Designing a nanobody against a Nocardiopsis Asp23/Gls24 protein

The surface this nanobody covers is made of helices and a stretch of loop near the target's N-terminus, with charged and hydrophobic side chains side by side. The target is an Asp23/Gls24 family envelope stress response protein from Nocardiopsis, possibly just one domain of it.

Target sequence: MTGLGHAVARDPGGRTDIPPRVVERVAVQALREVPEAGPARSRVVRAWMSGDNVRLRLRITVRYRRSVTGVADRVRSHVRERVEWATGGRVHHVDIEIAELVR

Starting nanobody (VHH): EVQLVESGGGQVETGGSLRLSCQASGSISGIALVAWFRQRPGKEREFVATIDFRDGEITYGSSVKGRFTISRDNAKSTVYLQMNSLKPEDTAVYYCYAYLRYSASWGQGTQVTVSS

All structures and binding effects here are predicted by computation, not measured. Numbering runs sequentially along each chain and follows no antibody scheme. Every change is in the binder, and each mutant is made from and compared with the baseline, the best design so far.

1. Q: Is it correct to say that D52L/E57D/Y99F/Y102L outperforms the baseline in binding the target? A: No; it is predicted to underperform. The mutant removes an acid from CDR2, shortens another and strips two hydroxyls from CDR3. Neither it nor the starting design has a reliable placement on the target, so contacts cannot explain the loss.

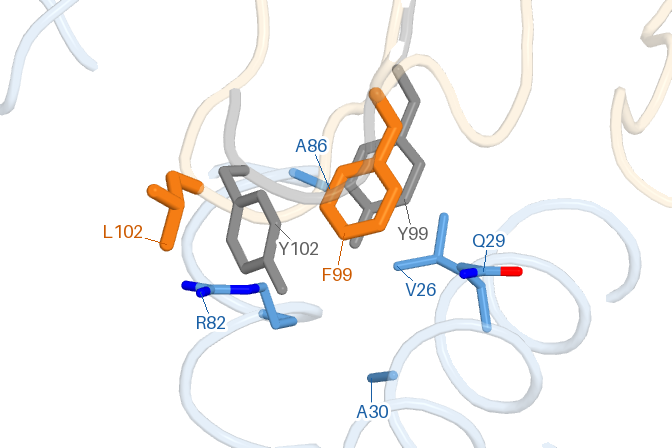
Y99F and Y102L near target V26, Q29 and R82, with old side chains in gray, new ones in orange and target residues in blue. Each close-up shows one of several predicted models, with close polar atoms joined by dashes; the text follows the consensus of the predictions, so the two can differ.

2. Q: Would L33Y/Y102D leave the binder binding any differently from the baseline? A: Yes, more weakly, by prediction. CDR1 gains a ring with a polar tip, while CDR3 trades a ring for an acid. The binding position stays uncertain, and neither change can be singled out.

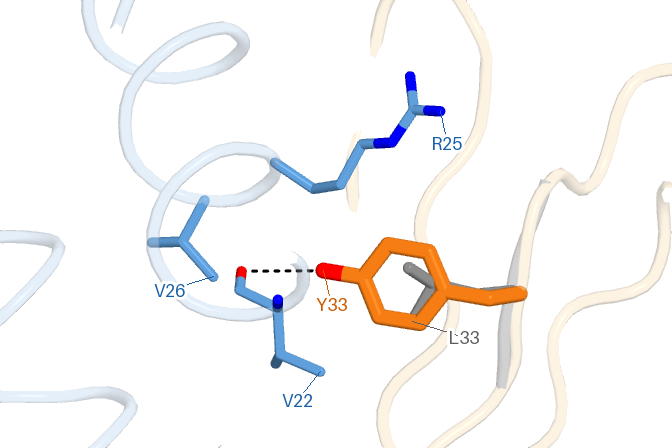
L33Y, with the binders superimposed, near target V22, R25 and V26.

3. Q: How does T59L/R101Y/Y102W/A104D alter the way the binder recognises the target? A: Predicted recognition worsens. CDR2 becomes more hydrophobic, and CDR3 grows more aromatic and more negative. Again there are no dependable contacts to interpret.

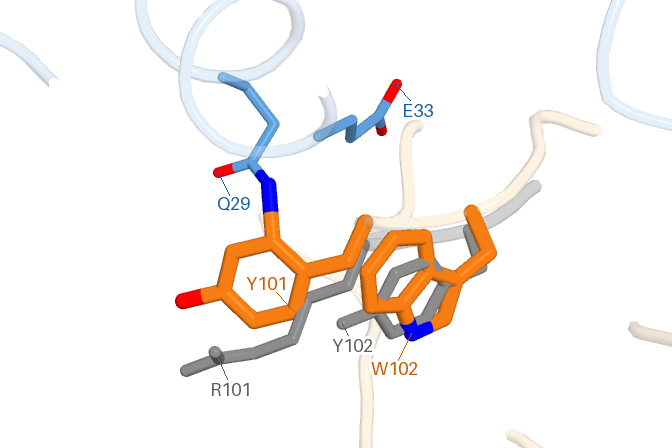
R101Y and Y102W, with the binders superimposed, near target Q29 and E33.

4. Q: Is it correct to say that R54H/Y99V/R101K/S103F outperforms the baseline? A: No; predicted performance is on par. CDR2 loses an arginine, and CDR3 keeps its positive charge while losing one ring and gaining another. With the binder still unplaced, the changes may be harmless or may cancel out. The starting design remains the baseline.

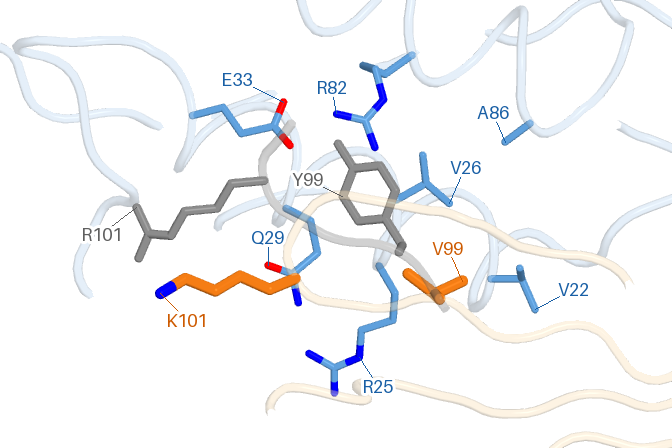
Y99V and R101K near target V26, Q29, E33 and R82.

5. Q: Would R54L/Y99R/L100I make any difference to binding? A: Yes, the mutant is expected to bind more weakly. In effect, a positive charge moves from CDR2 to CDR3, where it replaces a ring. No trustworthy arrangement emerges to show why this hurts.

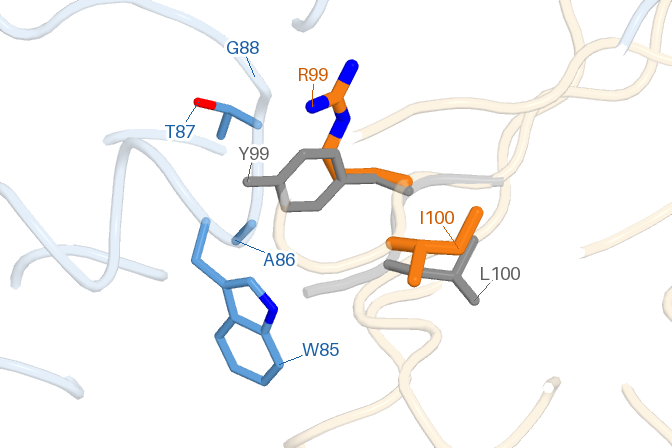
Y99R and L100I, with the binders superimposed, near target W85, A86 and T87.

6. Q: How does L33F/A104M alter recognition of the target? A: Predicted recognition improves greatly. The binder now settles into a credible position, with F33 of CDR1 against target V26 and M104 of CDR3 against target W85 and A86. Both changes enlarge a nonpolar side chain, which plausibly lets the loops reach and bury hydrophobic spots on the helices. They arrive together and share the credit, and both pass into the new baseline.

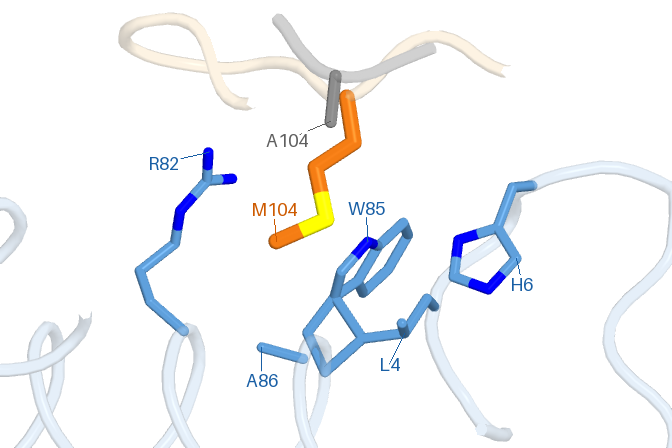
A104M, with the binders superimposed, near target L4, W85 and A86.

7. Q: Is it correct to say that R54G/M104S outperforms this new baseline? A: No; it is predicted to underperform badly. In the baseline, binder R54 rests against target R32, an awkward pairing of like charges, and M104 covers target W85 and A86. The mutant has no dependable placement. Glycine removes the repulsion but also the contact, and serine is probably too short to stand in for methionine.

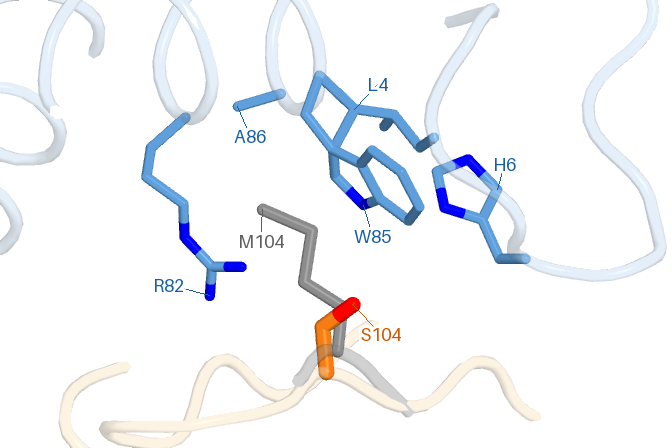
M104S, with the binders superimposed, near target L4, W85 and A86.

8. Q: Would G30S/R101K/M104Q bind any differently from the baseline? A: Yes, more weakly, in the model. Position 30 in CDR1 makes no lasting contact either way. K101 still lies against target E33 but lacks the arginine's hydrogen bond to its backbone. Q104 keeps W85 and hydrogen-bonds to its backbone, while leaving target A86 to binder Y99. Elsewhere, binder F47 lets go of target I18, and binder T59 of P19 and V22. These scattered losses may outweigh the gains.

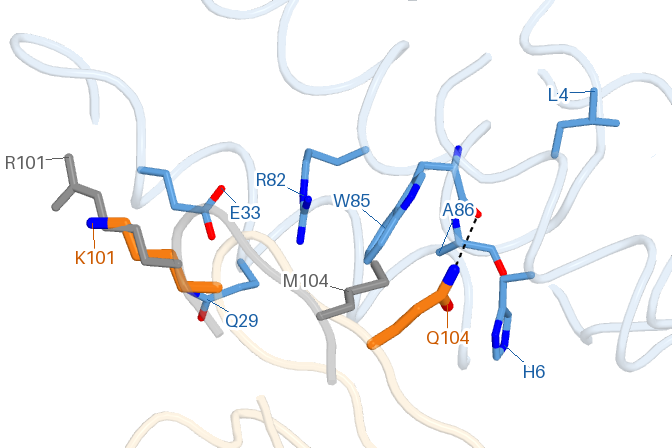
M104Q and R101K near target E33, W85 and A86.

9. Q: How does Y99F/L100A/R101P in CDR3 alter recognition? A: It worsens, by prediction. Binder Y99 and R101 both hydrogen-bond to target E33 in the baseline, and their replacements cannot. The binder shifts: F99 meets target V26 instead of Q29, E33 and R82, while A100 and P101 hold no stable contact. Framework W106 reaches target W85, apparently too little to make up for releasing E33 altogether.

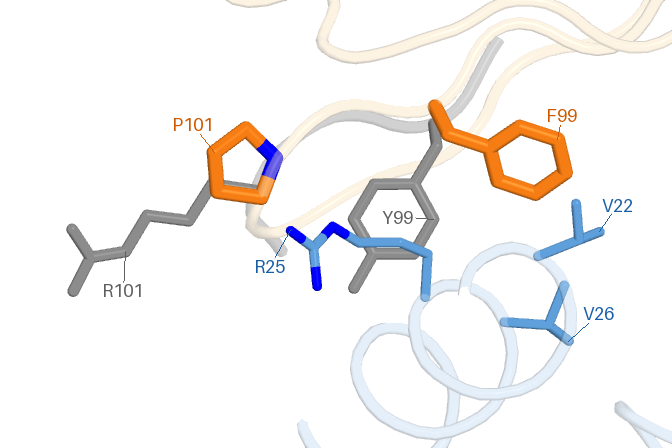
Y99F and R101P, with the binders superimposed, near target V22, R25 and V26.

10. Q: Is it correct to say that E57S/Y97E/Y102F outperforms the baseline? A: No; predicted binding is far weaker, and the binder's position becomes uncertain. E57 in CDR2 forms salt bridges with target R21 and R25, which serine cannot do. Y97 and Y102 in CDR3 only graze the target, although an acid at 97 could be unwelcome near nonpolar target A86. The lost salt bridges are a plausible cause, but not an isolated one.

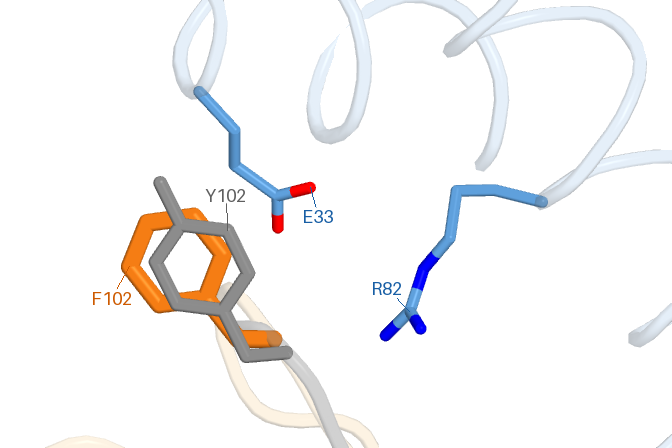
Y102F, with the binders superimposed, near target E33 and R82.

11. Q: Would R54F/Y97F/Y99F/R101K change how the binder holds the target? A: Yes, it is predicted to bind far more strongly. F54 keeps the contact with target R32 without the like charge, and an aromatic face suits arginine's flat, positive end. Binder D52 also gains a salt bridge to R32. As the binder shifts, F99 leaves target E33 and spreads across V26, Q29, R82, W85 and A86. K101 stays against E33 and makes a backbone hydrogen bond to R82, while F97 has no persistent contact. Binder F33 adds target V22, though some contacts go, including the bridge from binder E57 to R25. Y99F and R101K each appear in weaker mutants above, so context evidently matters. All four changes join the baseline.

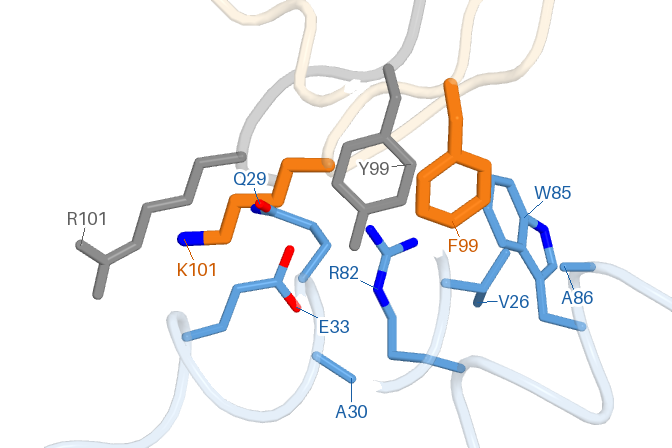
Y99F and R101K near target V26, Q29, E33, R82 and W85.

12. Q: How does F33Y/F54M/L100Q/Y102W alter recognition? A: Predicted recognition worsens sharply, and the binder sits differently. Where F33 lies across target V22, R25 and V26, Y33 only brushes V22, perhaps because a hydroxyl fits poorly among the valines. M54 loses target R32, and Q100 loses the backbone hydrogen bond to R82. W102 finds target V28, R32 and P39, but these new contacts do not rescue the mutant.

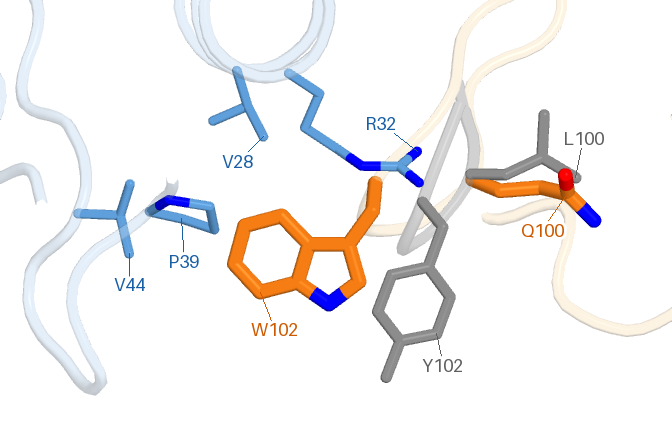
Y102W and L100Q, with the binders superimposed, near target V28, R32 and P39.

13. Q: Is it correct to say that F54N/D55A/Y102I outperforms the baseline? A: No; it is expected to fall far short. CDR2 gives up both the ring against target R32 and the salt bridge from D55 to target R25, and neither replacement keeps a contact. The binder adopts another position, where I102 is as marginal as Y102 is in the baseline. The likely lesson is that these arginines need suitable partners.

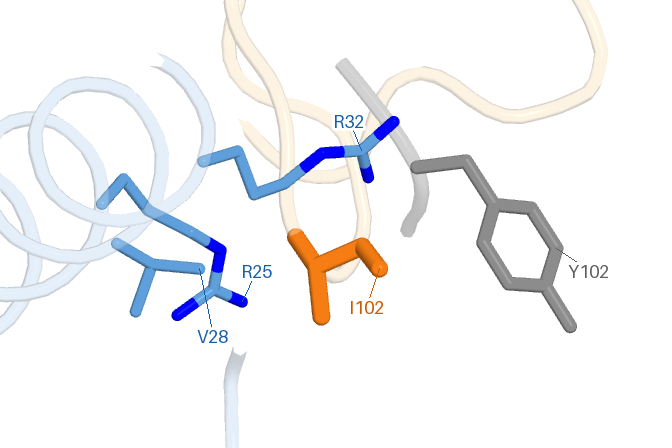
Y102I, with the binders superimposed, near target R25, V28 and R32.

14. Q: Would E57D/K101W bind any differently from the baseline? A: Yes, more weakly, according to the prediction. D57 gains salt bridges to target R21 and R25, but binder D52 loses its bridge to R32, and D55 its bridge to R25. W101 lies against target R32 and E33, without the lysine's charge or the backbone hydrogen bond to R82. Binder F37 and Y102 gain contacts too, so the net loss is not fully explained; the new bridges may simply replace better ones.

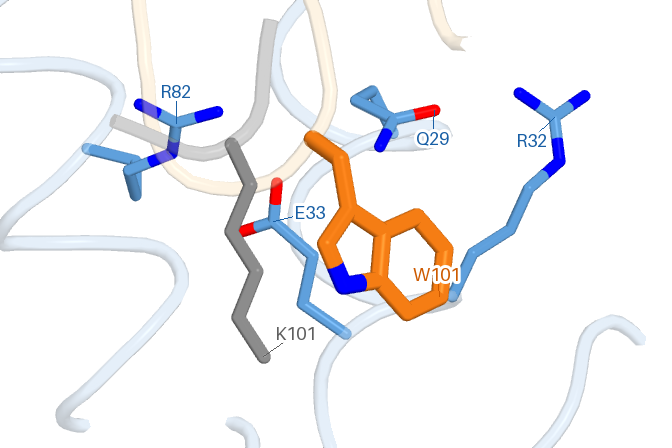
K101W near target Q29, R32, E33 and R82.

15. Q: How does A32D/K101G alter recognition? A: It worsens greatly in the model. In the baseline, A32 of CDR1 tucks against target Q29, and K101 engages target E33 and R82. The mutant binds in a different position, with D32 forming a salt bridge and G101 a backbone hydrogen bond, both to target R25. An extra acid may draw the binder out of register once the lysine is gone.

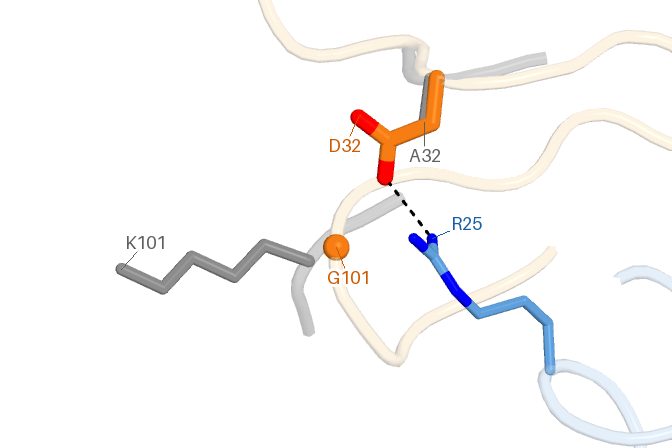
K101G and A32D, with the binders superimposed, near target R25.

16. Q: Is it correct to say that D52E/D55F/L100Q outperforms the baseline? A: No; it is predicted to bind far more weakly and can no longer be placed reliably. Binder D52 forms salt bridges with target R25 and R32, D55 pairs with R25, and L100 makes a backbone hydrogen bond to R82. Lengthening one acid and removing the other probably upsets the CDR2 charge network, though L100Q may contribute.

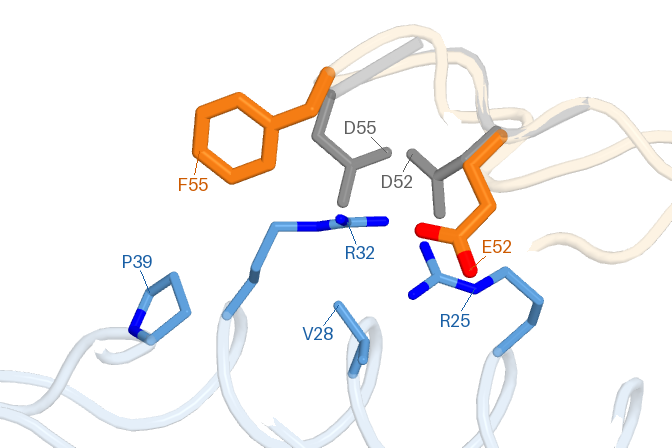
D52E and D55F, with the binders superimposed, near target R25, V28 and R32.

17. Q: Would F99Y/L100T/M104Q bind any differently from the baseline? A: Yes, more strongly, by prediction. Y99 keeps target V26, Q29, W85 and A86 but drops R82, and T100 loses the backbone hydrogen bond to R82. Q104 gives up A86, stays against W85 and reaches target L4, hydrogen-bonding to its backbone. In the framework, E44 gains a salt bridge to target R15, and R45 meets target P12. A firmer hold on the N-terminal loop may explain the gain. M104Q also appears in the weaker mutant 8, so it cannot take the credit alone. All three changes are kept.

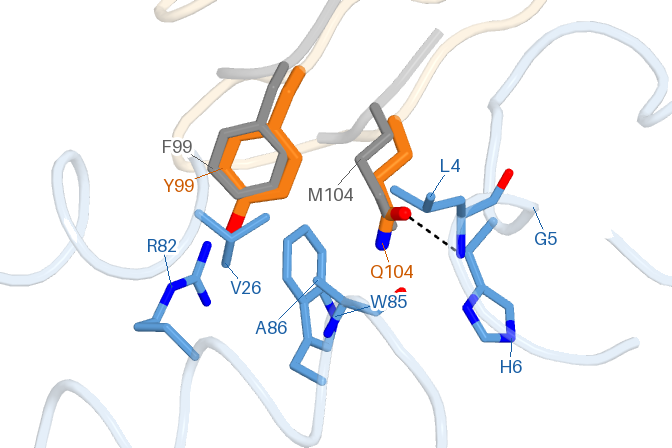
F99Y and M104Q near target L4, V26, W85 and A86.

Mutant 17 is the best design overall and is predicted to bind far better than the start, with a confidently modelled interface. Its net changes are L33F/R54F/Y97F/L100T/R101K/A104Q.

Final nanobody: EVQLVESGGGQVETGGSLRLSCQASGSISGIAFVAWFRQRPGKEREFVATIDFFDGEITYGSSVKGRFTISRDNAKSTVYLQMNSLKPEDTAVYYCFAYTKYSQSWGQGTQVTVSS

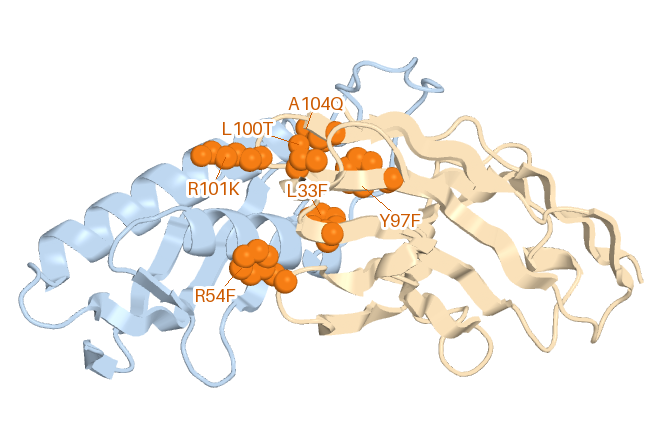
The whole final complex, with the target in pale blue, the binder in pale orange and side chains that differ from the start as orange spheres.

What does this target want from a binder? No change is tested alone, so the preferences are inferences. On the helices, the predictions favor phenylalanine at binder position 33 against target V22, R25 and V26, and phenylalanine or tyrosine at 99 across V26, Q29, W85 and A86. Position 104 seems to need a long, uncharged side chain, methionine or glutamine, to reach W85. For target R25 and R32, the predictions favor aspartates at 52 and 55, glutamate at 57 and an aromatic ring at 54. They also favor a small residue at 32 beside target Q29, and lysine or arginine at 101 beside target E33.

The target's N-terminal loop is held largely by the framework. Binder E44 pairs with target R15, and binder R45 pairs with D11 and hydrogen-bonds along the loop. Binder F37, F47, Y95 and W106, with F97 and Q104 of CDR3, cover target L4, P12, T16 and P19 between them.

The predictions weigh against tyrosine at 33, an acid at 32, removing or resizing the CDR2 acids, losing the positive charge at 101 and a short side chain at 104. They also warn against trusting a new salt bridge or ring contact when it comes at the cost of the binder's established position.